User: The target is a DUF7479 domain-containing protein from Thermodesulfobacteriota.

Target sequence: MQRFPELIEKYAGWRCERCNEVLVPGPVRLEYLNVTFDVELPVCPKCAQTLIPEELATGKMLEVERILEDK

Starting nanobody, numbered sequentially along the chain: QVQLVESGGGLVQAGDSLTLSCAASGRTISDYYMGWFRQHPGKEREFVASIFMDGDSTYYADSVKGRFTISRDDVKNMVYLQMNSLKPEDTAVYYCAARYQRITLEELDTKMYWGQGTQVTVSS

Here is the predicted structure of the unmutated complex.
């Protein structure tokens, strides 16, 4: 399972919009370009809503994608 | 498009134990968060317990910790709630819930699916 400790730390204390519950690190299957990754992301323990960090969605995820496609 | 059917509810006395079952169909639950919620008469639905797809990440409402245990059997496509030391305040309709946890960066919003509920009544 891929872990991002620095991103988990950055979003420590953030809350689920629906449940107003502090997010916890939780398992998610992330699908990108037909490849599936088991990742640990901030999730709501009460409803499983998942926070995709901006770094992964807009910039750092693209860098991770390039690394994971490494020849 | 997962469909959920709860069973195992009934009338019991305080101190009794009861096991609720949730049968899932249409999809296997291996990629799903699974949870139990309950609704007391005249109140909003409240969280009871959850179990993530790894089978190890479990969470409980404070009011049920130490008494209730959630579990899953992905081979049988079942989720269970073991309820011990039942109290009259546990009287509610209990709902099974599921959320798909395979996501893409392009589509982040996943839907919560609900069963129809099973009544649990605990008499004093």
């Amino acid at each position: 399972m891929q872990r991002f400790p620095e991103l988990i730390e950055k979003y420590a204390g953030w809350r689920c919009e629906r449940c107003n519950e502090v997010l916890v690190p939780g398992p998610v299957r992330l699908e990108y370009l037909n490849v599936t990754f088991d990742v640990e992301l901030p999730v709501c323990p009460k409803c499983a809503q998942t926070l995709i960090p901006e770094e992964l969605a807009t910039g750092k995820m693209l860098e991770v994608e390039r690394i994971l496609e490494d020849k | 498009q997962v469909q959920l059917v709860e069973s195992g509810g009934g009338l019991v006395q305080a101190g009794d134990s009861l096991t609720l079952s949730c049968a899932a169909s249409g999809r296997t639950i291996s990629d799903y968060y699974m949870g139990w919620f309950r609704q007391h008469p005249g109140k909003e639905r409240e969280f009871v317990a959850s179990i993530f797809m790894d089978g190890d990440s479990t969470y409980y409402a404070d009011s049920v910790k130490g008494r209730f245990t959630i579990s899953r059997d992905d081979v049988k496509n079942m989720v269970y709630l073991q309820m011990n030391s039942l109290k009259p305040e546990d009287t509610a309709v209990y709902y099974c819930a599921a959320r798909y946890q395979r996501i893409t960066l392009e589509e982040l919003d996943t839907k919560m699916y609900w069963g129809q509920g099973t009544q649990v009544t605990v008499s004093s």

Reply: All structures and binding changes here are a computational model's predictions, not experimental observations.

User: Is S50K+Y59L+R99P likely to make the binder stickier toward the target?

Reply: No, likely far less sticky. In the starting design, the binder's S50 hydrogen-bonds to the backbone of target P45, Y59 rests against target V24 and P45, and R99 touches target A48 and hydrogen-bonds to the C47 backbone. The variant cannot be placed reliably, and the blame cannot be divided among its mutations.

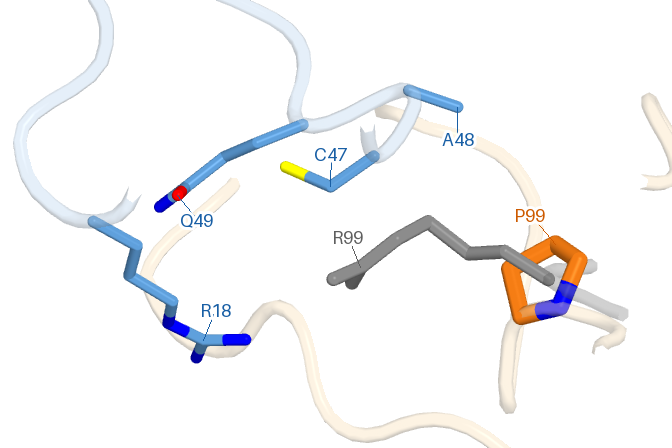
R99P overlaid on the earlier pose near target R18, C47, A48 and Q49, with the old side chain gray, the new one orange and target residues blue. Throughout, dashed lines are the polar contacts of just the one model drawn; the text counts only contacts that most of the models share.

User: Statement: R102Y would impair recognition of the target. True?

Reply: True, recognition is predicted to suffer. The binder's R102, in CDR3, hydrogen-bonds to target T36 and lies against the like-charged R29. Tyrosine removes that repulsion, keeps those partners and adds a hydrogen bond to target E31. This looks favorable, so the local contacts don't explain the drop, though binder L105 does lose target M61.

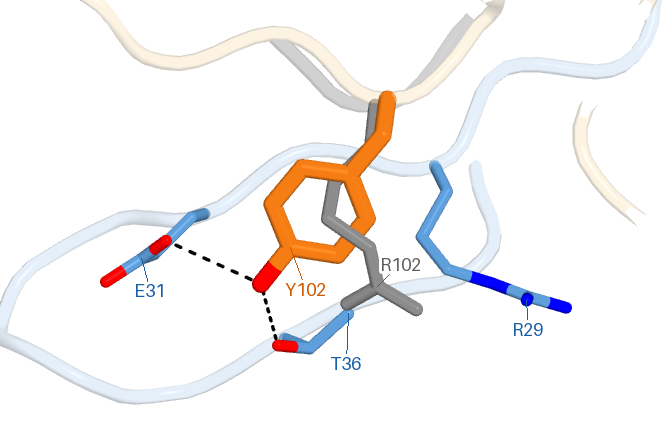
R102Y beside target R29, E31 and T36.

User: Is E107Y tolerated without loss of affinity?

Reply: Yes, and predicted affinity even improves. Neither side chain at this CDR3 position contacts the target consistently, so the effect seems indirect. Binder L105 gains a backbone hydrogen bond with target E31 and contact with A57, and binder E106 reaches target Y32. Some contacts go, including binder R102's bond to target T36. The loop may settle more favorably, and E107Y joins the baseline.

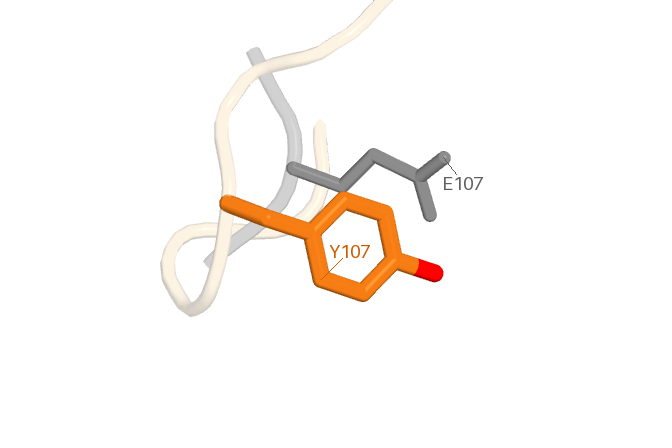
E107Y, with no target residue close enough to draw.

User: Is S50E likely to make the binder stickier?

Reply: No, likely much less sticky. The binder's small CDR2 serine hydrogen-bonds to the backbone of target P45, and with glutamate no dependable binding arrangement emerges. The site probably lacks room for a long, charged side chain.

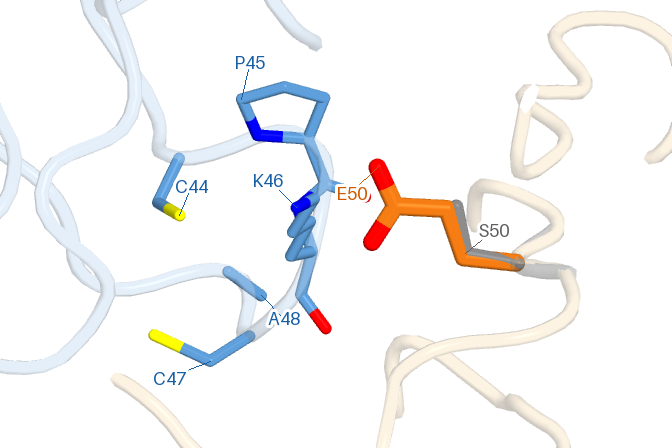
S50E overlaid on the earlier pose, near target C44, P45, K46, C47 and A48.

User: Statement: Y59L would impair recognition. True?

Reply: True, and the predicted impairment is large. The binder's CDR2 tyrosine spans target V24 and P45, whereas leucine reaches only P45. Being hydrophobic is apparently not enough: the ring's length and flat face seem to matter.

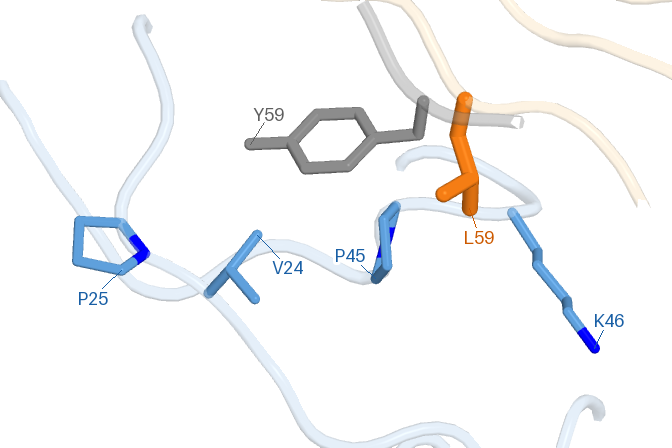
Y59L near target V24, P25, P45 and K46.

User: Is M53D tolerated without loss of affinity?

Reply: No, predicted affinity falls sharply. The binder's M53, in CDR2, lies along target P27, V28 and R29, while aspartate holds on to none of them. Binder F52 and D54 also lose target P27, and binder D31 loses its salt bridge to R29. A short acid seems ill-suited to this largely nonpolar surface, even with an arginine nearby.

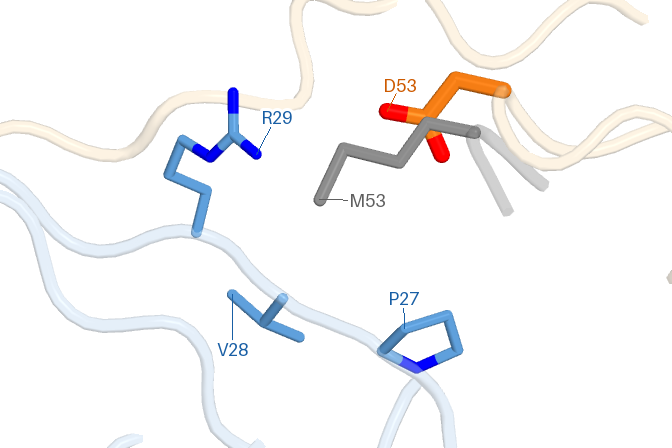
M53D near target P27, V28 and R29.

User: Is I103D likely to make the binder stickier?

Reply: No, likely far less sticky. The binder's I103 nestles among target V28, T50 and I52, while its backbone hydrogen-bonds with target R29 and E31, as paired strands do. Aspartate leaves the model without a convincing complex, plausibly because burying a charge among those side chains is costly.

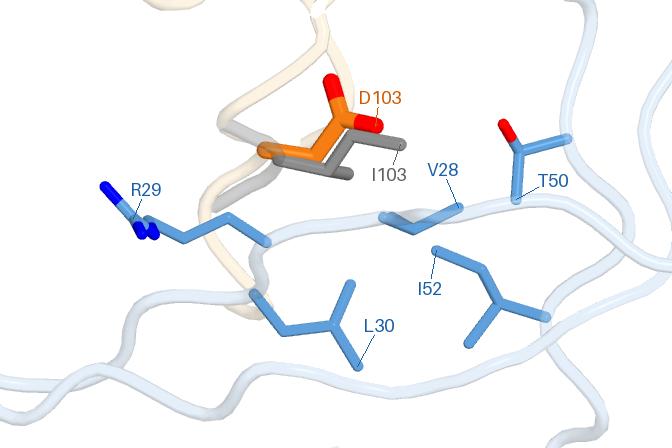
I103D with target V28, R29, L30, T50 and I52.

User: Statement: Y33L would impair recognition. True?

Reply: True, recognition is expected to be badly impaired. The binder's Y33, in CDR1, covers target K46, C47 and A48 and hydrogen-bonds to the K46 backbone. Leucine touches only target P45 and A48 and has no hydroxyl for that bond. Binder Q101 also loses its bond to target T50. This loop appears to need both the ring and its polar tip.

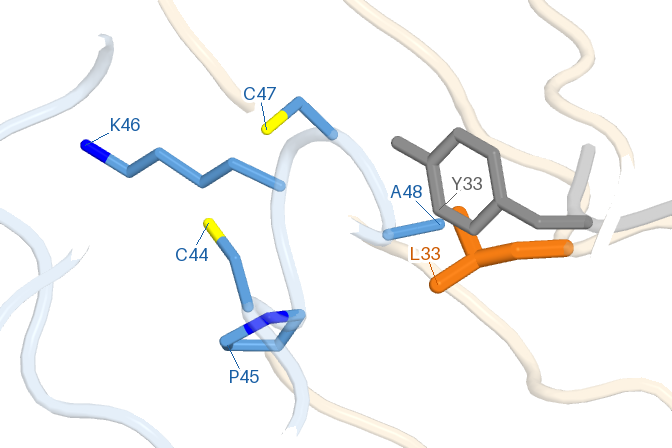
Y33L beside target C44, P45, K46, C47 and A48.

User: Is E106V tolerated without loss of affinity?

Reply: No, affinity is predicted to drop. Glutamate and valine at this CDR3 position both touch target Y32, so the contacts offer no explanation. Valine's branching might suit the local backbone less well, but that is a guess.

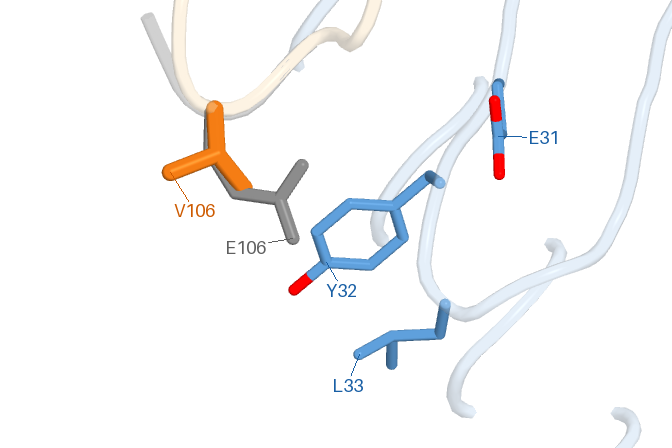
E106V near target E31, Y32 and L33.

User: Is L108R likely to make the binder stickier?

Reply: Yes, likely stickier. The binder's L108, in CDR3, only grazes target I52, whereas arginine forms a salt bridge with E54 in a target helix. Trading a marginal contact for a charge pair plausibly explains the gain, although binder F52 also shifts from target A48 toward V24 and G26. L108R is carried forward.

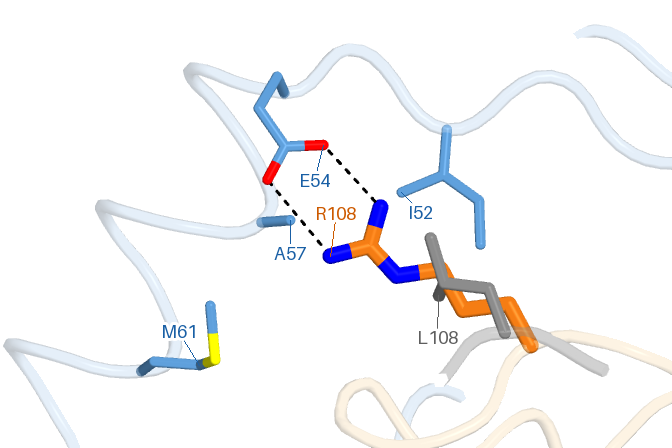
L108R near target I52, E54, A57 and M61.

User: Statement: S50I+Y59G+R99E would impair recognition. True?

Reply: True, severely so in the prediction. The binder's S50, Y59 and R99 normally hold target V24, P45, C47 and A48, and the variant finds no trustworthy placement. Isoleucine adds bulk, glycine removes a ring and glutamate reverses a charge. Any of these could be responsible.

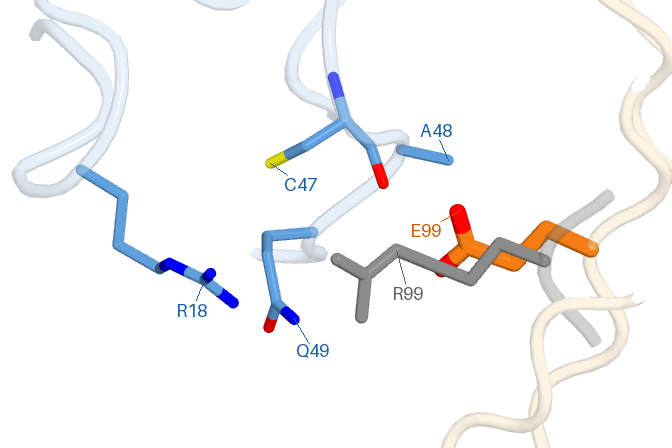
R99E with target R18, C47, A48 and Q49.

User: Is Q101L+R102Y+T104R tolerated without loss of affinity?

Reply: Yes, and computed affinity even rises. Binder L101 gives up glutamine's hydrogen bond to target T50 but touches A48 and keeps the backbone bond with R29. Binder R102, which by now forms a salt bridge with target E31, becomes a tyrosine lying against target R29, E31 and T36. Binder R104 takes over the bridge, where threonine merely touched E31.

R102Y alone hurt an earlier baseline, so it may need a positive charge supplied elsewhere, but no mutation can be credited individually. All three enter the baseline.

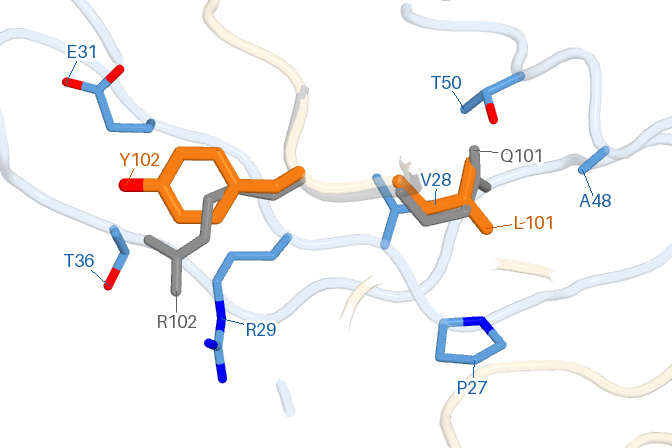
Q101L and R102Y among target P27, V28, R29, E31, T36, A48 and T50.

User: Is Y33V+R99L+M112F likely to make the binder stickier?

Reply: No, likely much less sticky. The binder's Y33 and R99 hydrogen-bond to the backbone of target K46 and C47, and M112 touches C47. Afterward, V33 just brushes target P27, L99 just brushes A48, and F112 makes no lasting contact. Losing the hold on this loop is a plausible cause, though each mutation's share is unknown.

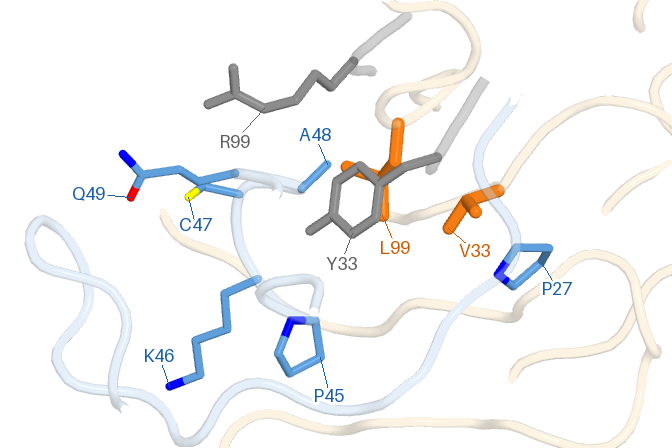
Y33V and R99L near target P27, P45, K46, C47, A48 and Q49.

User: Statement: D31N would impair recognition. True?

Reply: Not true; predicted recognition stays about steady. The binder's D31, in CDR1, forms a salt bridge with target R29, which asparagine only skims. The bridge seems to contribute little, perhaps because water competes for both charges. The baseline keeps D31.

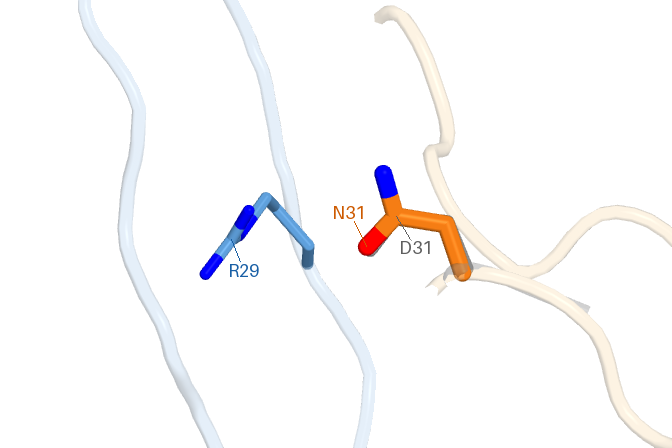
D31N beside target R29.

User: Is I103G tolerated without loss of affinity?

Reply: No, much of the predicted affinity is lost. Glycine keeps the backbone bonds with target R29 and E31 but has no side chain to meet V28, T50 and I52. Binder R108 also loses its bridge to target E54. Together with I103D, this suggests that the position needs nonpolar bulk as well as backbone pairing.

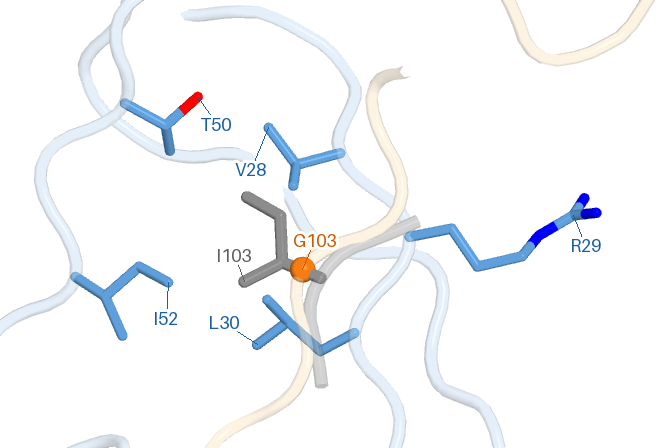
I103G with target V28, R29, L30, T50 and I52.

User: Is M34L likely to make the binder stickier?

Reply: No, likely about unchanged. Neither side chain at this CDR1 position engages the target consistently. Neighboring binder Y33 loses its side-chain contact with target K46 at no evident cost. The baseline retains M34.

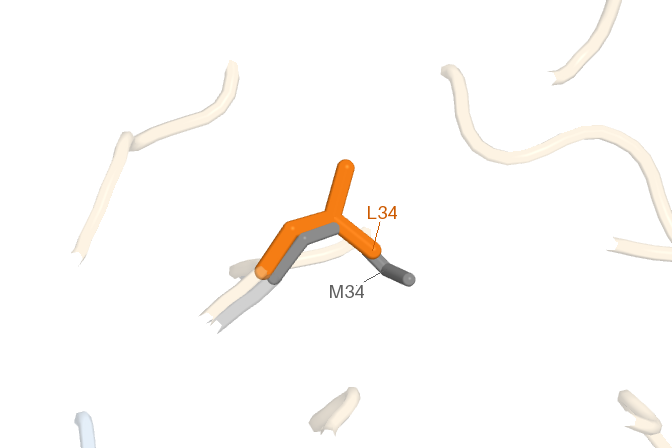
M34L, with no target residue near enough to show.

User: Statement: L101S would impair recognition. True?

Reply: True, a large impairment is predicted. Serine preserves the backbone bond with target R29 but loses leucine's contact with A48, and binder F52 loses A48 too. The original glutamine reached target T50, so serine may simply be too short to fill this space.

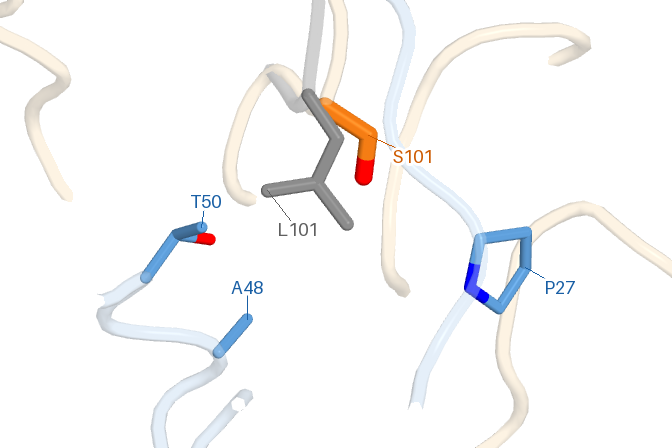
L101S near target P27, A48 and T50.

User: Which design comes out best overall?

Reply: The one carrying Q101L+R102Y+T104R+E107Y+L108R, all in CDR3. It is predicted to bind far better than the start, with a confidently modelled interface.

Final sequence: QVQLVESGGGLVQAGDSLTLSCAASGRTISDYYMGWFRQHPGKEREFVASIFMDGDSTYYADSVKGRFTISRDDVKNMVYLQMNSLKPEDTAVYYCAARYLYIRLEYRDTKMYWGQGTQVTVSS

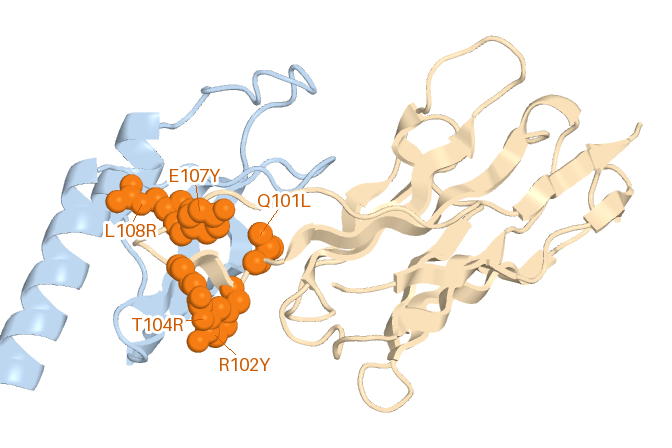
The final complex, with the target pale blue, the binder pale orange and side chains that differ from the start as orange spheres.

User: What does this target want from a binder?

Reply: The predictions favor a close fit in two regions. Along the target strand from P27 to E31, they favor CDR3 backbone pairing, a nonpolar side chain such as isoleucine at binder 103, a reasonably long one at 101, and methionine over aspartate at 53. Around the target loop from P45 to A48, they favor tyrosines at binder 33 and 59 and a small serine at 50. Binder R99 also bonds to that loop, but is only ever changed alongside other residues.

Around this core, the model prefers arginine at binder 108, facing target E54, and tyrosine at 107, which seems to act indirectly. R104, facing target E31, and Y102 are favored as a package with L101. Binder positions 31 and 34 accept the conservative changes tried.

The predictions argue against acids at binder 50, 53 and 103, shrinking 101 or 103, replacing Y33 or Y59 with leucine, valine at 106, and introducing Y102 on its own.